# Nanobody design against a DUF2845 domain-containing protein from Acinetobacter

Target sequence: MKKIIIMTCLYCLSYTGVWAKIPEHAFWNADRTLAVASEKKGKRTNLMLYIHRLSHLREIDISQVEGMNLGKLGLGRREYYDRIETTPIAWVQRNDGKFQVDIQTQVWKNGKRQTVKEYVVFDANGMVYWR

Starting nanobody, numbered sequentially along the chain: QVQLQESGGGLVQAGGSLRLSCAASGRTSSNLIMAWFRQTPGKEREFVAAINWSGGNTLYADSVKGRLTISRGNAKNTVSLQMNVLKPDDTAVYYCAANNNGRWDEYDYWGQGTQVTVSS

Co-folded model of the target and the binder:
């Protein structure tokens, strides 16, 4: 009985990618039920949300928020930066059932580093809410 | 593919107000973002403000927040920059910029610029 139930759950590992490994450089919330990690998607950065209880990964599309950070600093063209890094820096508690993570974008240009911050609001399905 | 025309620049005394306008023509999309940049001679172009035209979301440089306001204009694909409590440091050529891709950090189309001069 228990083996059959366990094996059924385990053999669902590949189904829709539900059971995933903990992301490299996972940034955990305080109770360690959720983590986020940066992932490059071409020239842009996304977050991967790891839901620990389910071993689920969800993509959080932060390209708009990263773009807003870069927009504040840019000359209007991404090619003018030597290096760009976007990372999660804080989990922020909300009272509406959604999750919030502060993001930092660091850019290097002509030997100078600049840092800008924004935040992203999302839910357990990976839906991003425009703030 | 998109042409931008600025208007509204000029000379104004410190503490005064000015309203810039920019109209986009040509092939625009529902992902149109329009922005204002400014530049003084010998310095790099500086971001001022942007708006995604269809959604109305806005973005401001920290240096101008609270004094300059970007909004949709009265005509389709038109944006305004309301400039209040102007300072001599706001003196620059103001450029309208746009893209059709919904990106806040890359602009493919640029206007020719309009001079704003703030006298002390």
């Amino acid at each position: 009985m228990k083996k059959i139930i366990i094996m059924t759950c385990l053999y669902c590992l590949s189904y829709t990618g539900v059971w995933a490994k903990i992301p490299e450089h996972a940034f955990w919330n305080a109770d360690r039920t959720l983590a986020v990690a940066s992932e490059k998607k071409g020239k842009r950065t996304n977050l991967m949300l790891y839901i620990h209880r389910l071993s689920h990964l969800r993509e959080i599309d932060i390209s708009q928020v990263e773009g807003m950070n870069l927009g504040k600093l840019g000359l209007g063209r991404r090619e003018y930066y030597d290096r760009i890094e976007t990372t999660p820096i804080a989990w922020v508690q909300r009272n509406d059932g959604k999750f919030q993570v502060d993001i930092q974008t660091q850019v290097w240009k002509n030997g100078k580093r600049q840092t800008v911050k924004e935040y992203v609001v999302f839910d357990a399905n990976g839906m991003v809410y425009w703030r | 593919q998109v042409q931008l025309q600025e208007s509204g620049g000029g000379l104004v005394q410190a503490g005064g107000s000015l309203r810039l306008s920019c109209a986009a023509s040509g092939r625009t999309s529902s992902n149109l973002i329009m922005a204002w940049f400014r530049q003084t001679p010998g310095k790099e172009r500086e971001f001022v403000a942007a708006i995604n035209w269809s959604g109305g979301n806005t973005l401001y440089a920290d240096s101008v927040k609270g004094r300059l306001t970007i909004s949709r204009g009265n005509a389709k694909n038109t944006v305004s920059l309301q400039m209040n409590v102007l300072k001599p440091d706001d003196t620059a050529v103001y450029y309208c910029a746009a893209n059709n891709n919904g990106r806040w950090d890359e602009y493919d189309y640029w206007g020719q610029g309009t001079q704003v001069t703030v006298s002390s």

All structures and outcomes below were computed predictions, and none came from a laboratory measurement.

## Round 1: L59→K

The first swap was L59→K, in the binder's CDR2. The leucine had rested against the target's helical residues M68 and K72. Carrying this swap, the binder was predicted to attach less firmly, and the starting sequence remained the working design.

The variant could not be placed reliably on the target. Lysine probably suited the site poorly because it replaced a compact hydrophobic group with a positive charge close to the target's K72.

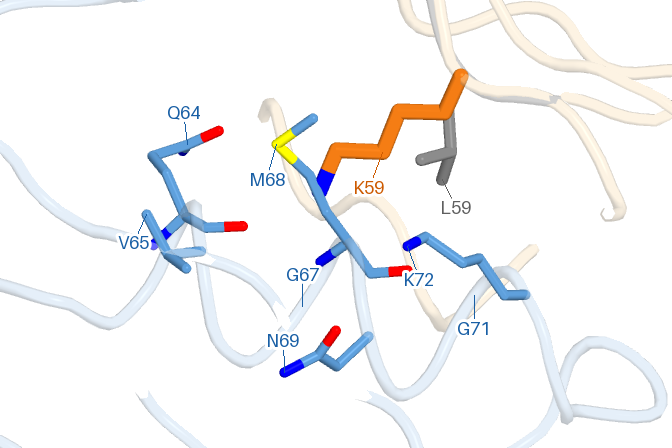
L59→K overlaid on the earlier pose near target M68 and K72, with the old side chain gray, the new one orange and target residues blue. Each close-up shows one of several predicted models, with close polar atoms joined by dashes; some don't hold up in repeat predictions, and the text doesn't count them.

## Round 2: G102→K and E106→P

Two CDR3 swaps were made together, G102→K and E106→P. The backbone of G102 had hydrogen-bonded to target Q64, and E106 had lain against target R78. Compared with the working design, the computed outcome was negative for binding, and both swaps were dropped.

No dependable binding geometry emerged. Removing a glycine and introducing a proline both restrict the backbone, so either could have distorted CDR3, but their effects could not be separated.

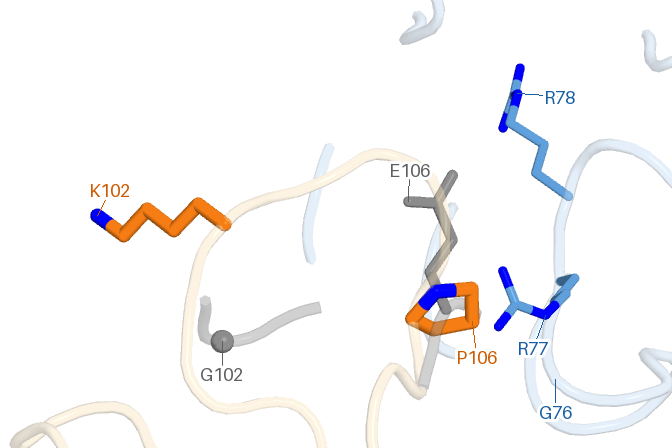
E106→P and G102→K overlaid on the earlier pose, with target G76, R77 and R78.

## Round 3: N57→I and E106→L

This round combined N57→I in CDR2 with E106→L in CDR3. N57 had touched target W130, and E106 target R78. Per the model, binding moved downward relative to the working design, which was retained.

The variant's position on the target was uncertain. Both swaps exchanged polar side chains for aliphatic ones, and leucine could offer no hydrogen bond to target R78, but the loss could not be assigned to either alone.

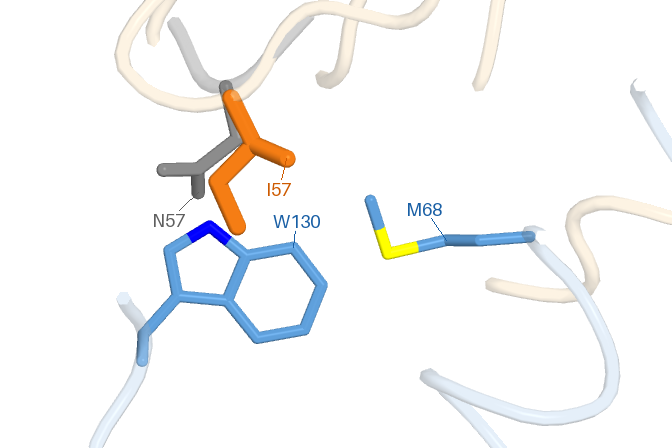
N57→I overlaid on the earlier pose, beside target M68 and W130.

## Round 4: E106→Y

The swap E106→Y changed only the CDR3 residue lying against target R78. Introduced into the working design, it produced a predicted gain in binding and was carried forward.

Y106 contacted both R77 and R78 in the target loop and hydrogen-bonded to R78. A tyrosine offers arginines a broad aromatic face as well as a polar hydroxyl, which plausibly explained the gain. The improvement came despite the loss of two salt bridges, binder E44 to target K109 and binder D105 to target R44. Binder F47 also lost contact with target G71, and binder R103 came near the similarly charged target R78.

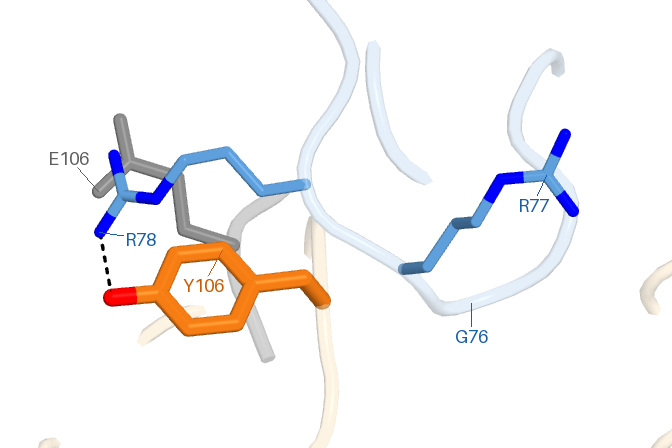
E106→Y beside target G76, R77 and R78.

## Round 5: L59→M and Y107→S

L59→M in CDR2 was paired with Y107→S in CDR3. L59 had touched target M68 and K72, while Y107 had shared a backbone-to-backbone hydrogen bond with target G76. With both swaps, the binder was expected to attach much less firmly, and neither was kept.

The model did not settle on a trustworthy complex. Methionine preserved hydrophobic character whereas serine removed an entire ring, making Y107→S the likelier cause, although this pair could not establish that.

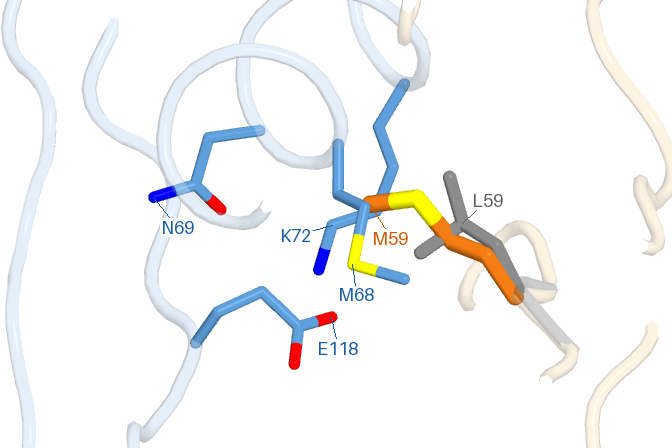
L59→M overlaid on the earlier pose, with target M68, N69, K72 and E118.

## Round 6: Y107→N

Y107→N altered the CDR3 residue whose backbone had bonded to target G76. Against the working design, the computed outcome was strongly negative for binding, and the swap was discarded.

The variant had no well-defined placement. Asparagine could in principle make the same backbone bond, so that contact did not explain the result. The tyrosine ring may have helped hold CDR3 in the shape needed to present its backbone.

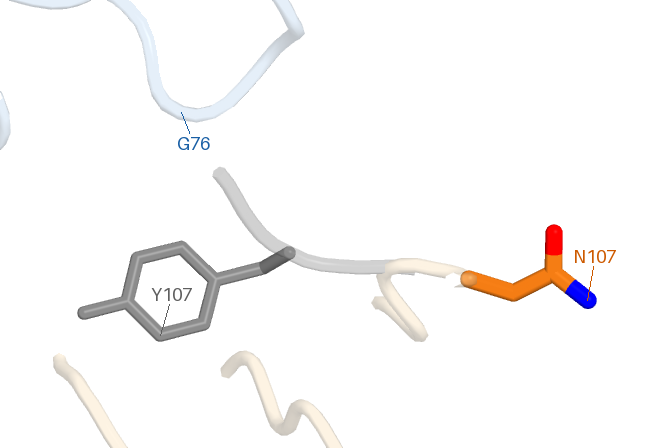
Y107→N overlaid on the earlier pose, next to target G76.

## Round 7: W104→Q

The CDR3 swap W104→Q replaced a tryptophan that had hydrogen-bonded to Q64 and leaned on M68 in the target helix. Modelled binding moved sharply downward, so the working design kept W104.

No reliable docking arrangement was found. Glutamine can donate a hydrogen bond but lacks the broad, rigid indole surface, suggesting that polarity alone was insufficient against this helix.

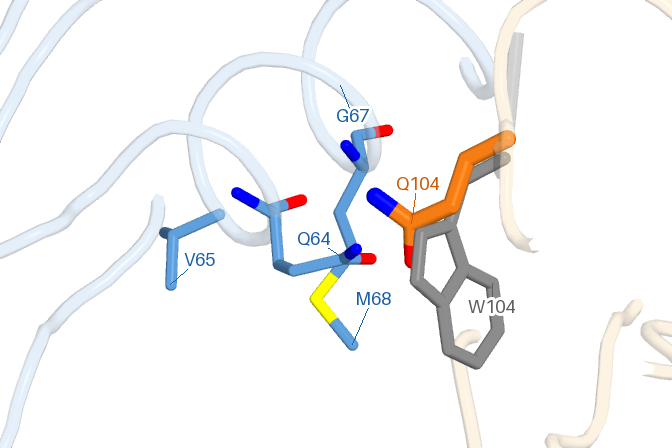
W104→Q overlaid on the earlier pose, with target Q64, V65, G67 and M68.

## Round 8: N57→M

N57→M changed the CDR2 residue that had touched target W130. Introduced into the working design, it produced essentially no net change in predicted binding and was not adopted.

M57 still touched W130 and gained no further partner. Extra hydrophobic length apparently added little beside this tryptophan.

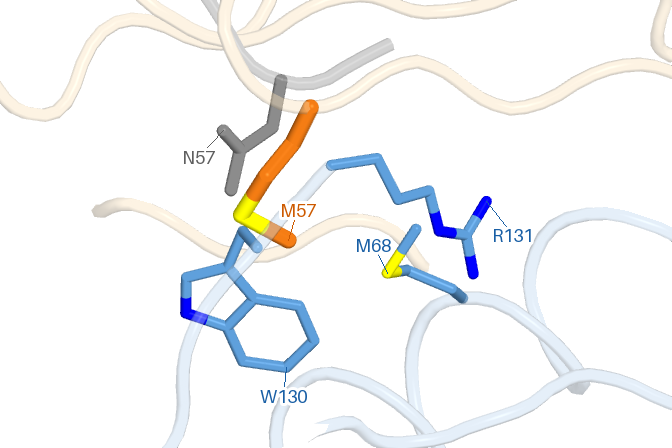
N57→M beside target M68, W130 and R131.

## Round 9: N57→H

N57→H placed an imidazole ring where the asparagine had met target W130. Carrying it, the binder was predicted to attach with about equal firmness, and the working design kept N57.

H57 likewise contacted only W130. That contact seemed to tolerate quite different side chains without rewarding a small ring over an amide.

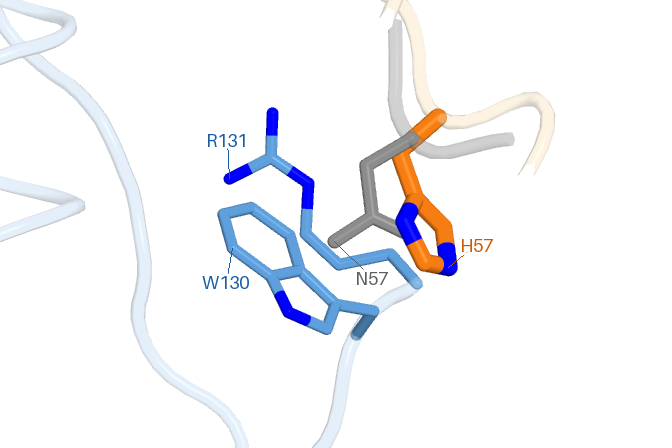
N57→H beside target W130 and R131.

## Round 10: Y106→D

The CDR3 swap Y106→D replaced the tyrosine that had lain against target R77 and R78 and hydrogen-bonded to the latter. Relative to the working design, the computed outcome was strongly negative for binding, and Y106 stayed.

The complex could not be modelled with confidence. An acid might seem a natural partner for two arginines, but the original glutamate had also fared worse than tyrosine. The site appeared to value reach and aromatic surface above charge complementarity.

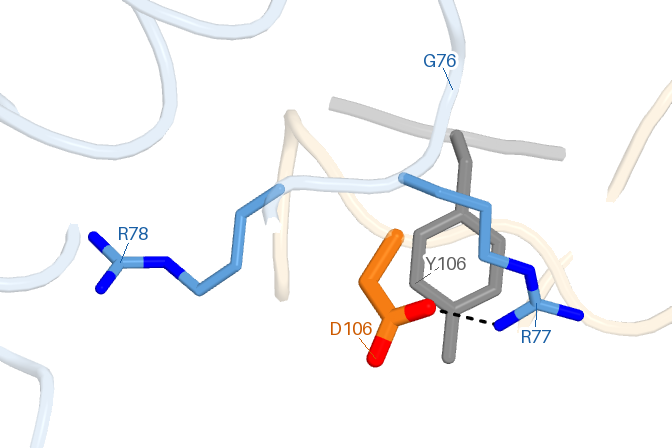
Y106→D with target G76, R77 and R78.

## Round 11: G102→L and W104→F

G102→L and W104→F were introduced together in CDR3. In the starting design, the G102 backbone had bonded to target Q64; W104 still bonded to Q64 and touched target M68. Per the model, binding moved steeply downward, and both swaps were rejected.

The binder's placement was again unreliable. Phenylalanine kept an aromatic ring but lacked the indole hydrogen-bond donor, while leucine may have crowded or reshaped the loop. Either could have been responsible.

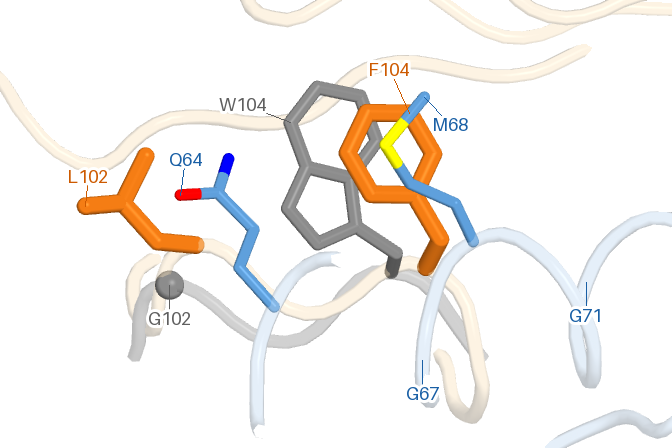
W104→F and G102→L with target Q64, G67, M68 and G71.

## Round 12: N31→K and N57→R

This round joined N31→K in CDR1 with N57→R in CDR2. N31 had made no persistent contact with the target, and N57 had touched only W130. Together, the swaps produced a large predicted gain in binding, and both entered the working design.

K31 also lacked a consistent partner. R57 contacted target M68, Y119 and W130 and formed a salt bridge with target E118. It also hydrogen-bonded to Y119 and to the backbones of Y119 and W130. Arginine's length and multiple donors plausibly engaged groups that asparagine, methionine and histidine had left unused. The contacts pointed to R57 as the main contributor, although neither swap was tested alone.

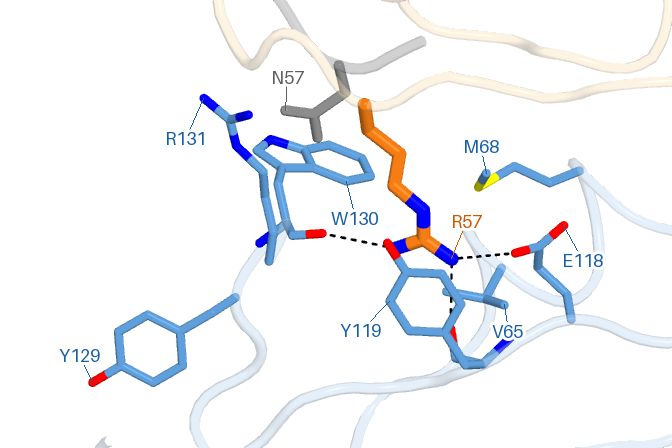
N57→R with target M68, E118, Y119 and W130.

## Round 13: D105→W

D105→W changed a CDR3 aspartate that had salt-bridged to target R44 and R78 at the start and by now rested against target L70. With this swap, the binder was expected to attach far less firmly, and the working design was unchanged.

No credible bound arrangement was obtained. The indole may have been too bulky for the space beside the target helix, or the aspartate may have supported the CDR3 conformation.

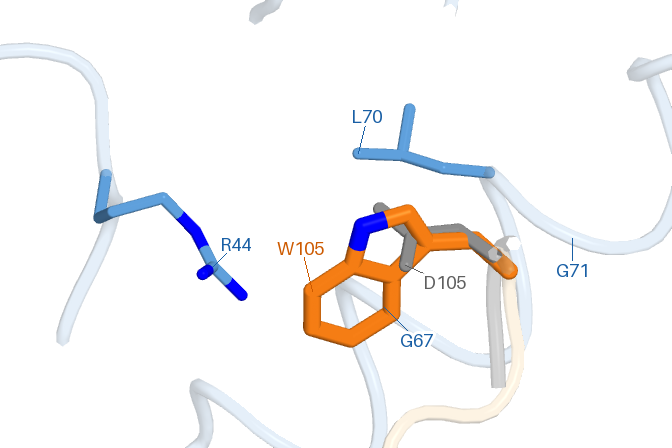
D105→W overlaid on the earlier pose, with target R44, G67, L70 and G71.

## Round 14: R57→D

R57→D reversed the charge of the CDR2 residue that had engaged target M68, E118, Y119 and W130. Compared with the working design, the computed outcome was strongly negative for binding, so R57 was retained.

D57 kept only the W130 contact. Binder D105 regained its salt bridge with target R44, which binder R103 also approached. The short, acidic aspartate presumably could neither pair with target E118 nor replace arginine's hydrogen bonds. Because binder K31 was still present, the result supported a central role for R57.

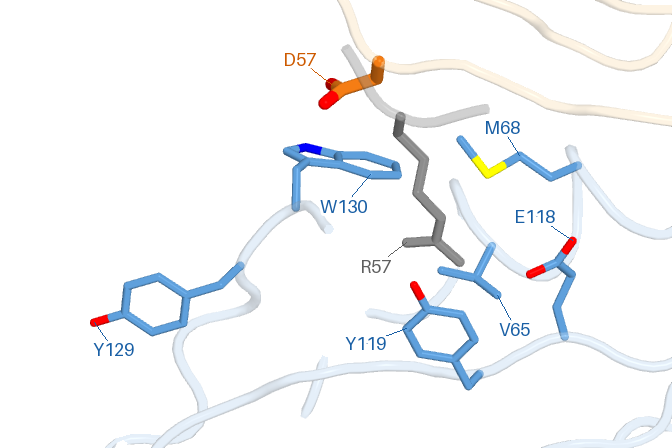
R57→D with target M68, E118, Y119 and W130.

## Round 15: Y107→E

Y107→E put an acid at the CDR3 position whose backbone had bonded to target G76. Modelled binding moved far downward relative to the working design, and the swap was not kept.

The variant could not be positioned reliably. Any attraction to nearby target R77 apparently failed to compensate. As with asparagine, the backbone contact did not account for the loss, and a structural role for the ring remained plausible.

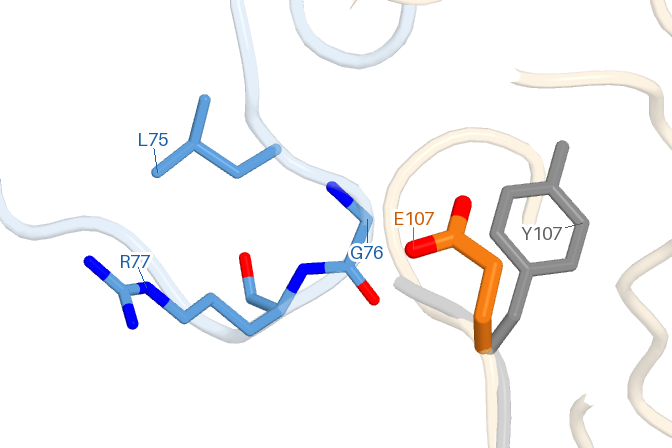
Y107→E overlaid on the earlier pose, with target L75, G76 and R77.

## Final design and target preferences

The best design, from round 12, carried N31→K, N57→R and E106→Y. It had a confidently modelled interface and was predicted to bind far better than the starting nanobody.

Final sequence: QVQLQESGGGLVQAGGSLRLSCAASGRTSSKLIMAWFRQTPGKEREFVAAINWSGGRTLYADSVKGRLTISRGNAKNTVSLQMNVLKPDDTAVYYCAANNNGRWDYYDYWGQGTQVTVSS

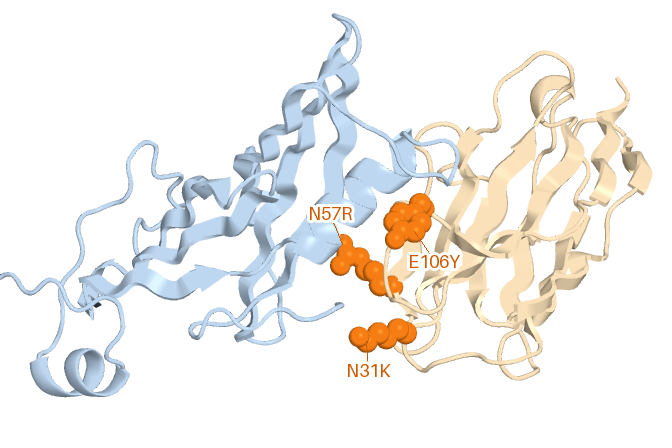
The whole final complex, with the target pale blue, the binder pale orange and side chains that differ from the start shown as orange spheres.

The predictions favored a long, positively charged hydrogen-bond donor at binder position 57, with arginine linking target E118, Y119 and W130. Against the target helix, they favored tryptophan at 104 for Q64 and M68, leucine over lysine at 59 for M68 and K72, and aspartate over tryptophan at 105 beside L70. At the target's G76–R78 loop, they favored tyrosine at both 106 and 107, the first for its side-chain contacts and the second possibly for loop shape. Binder framework residues F37, E44, R45, F47 and W110 completed the interface around target K72, L75 and G76, but were never varied.

The predictions argued against aspartate at binder positions 57 and 106, against trading the rings at 104 or 107 for smaller polar groups, and against added bulk at 105. They also tentatively favored keeping binder G102, which was replaced only alongside other swaps, and left the value of binder K31 unresolved.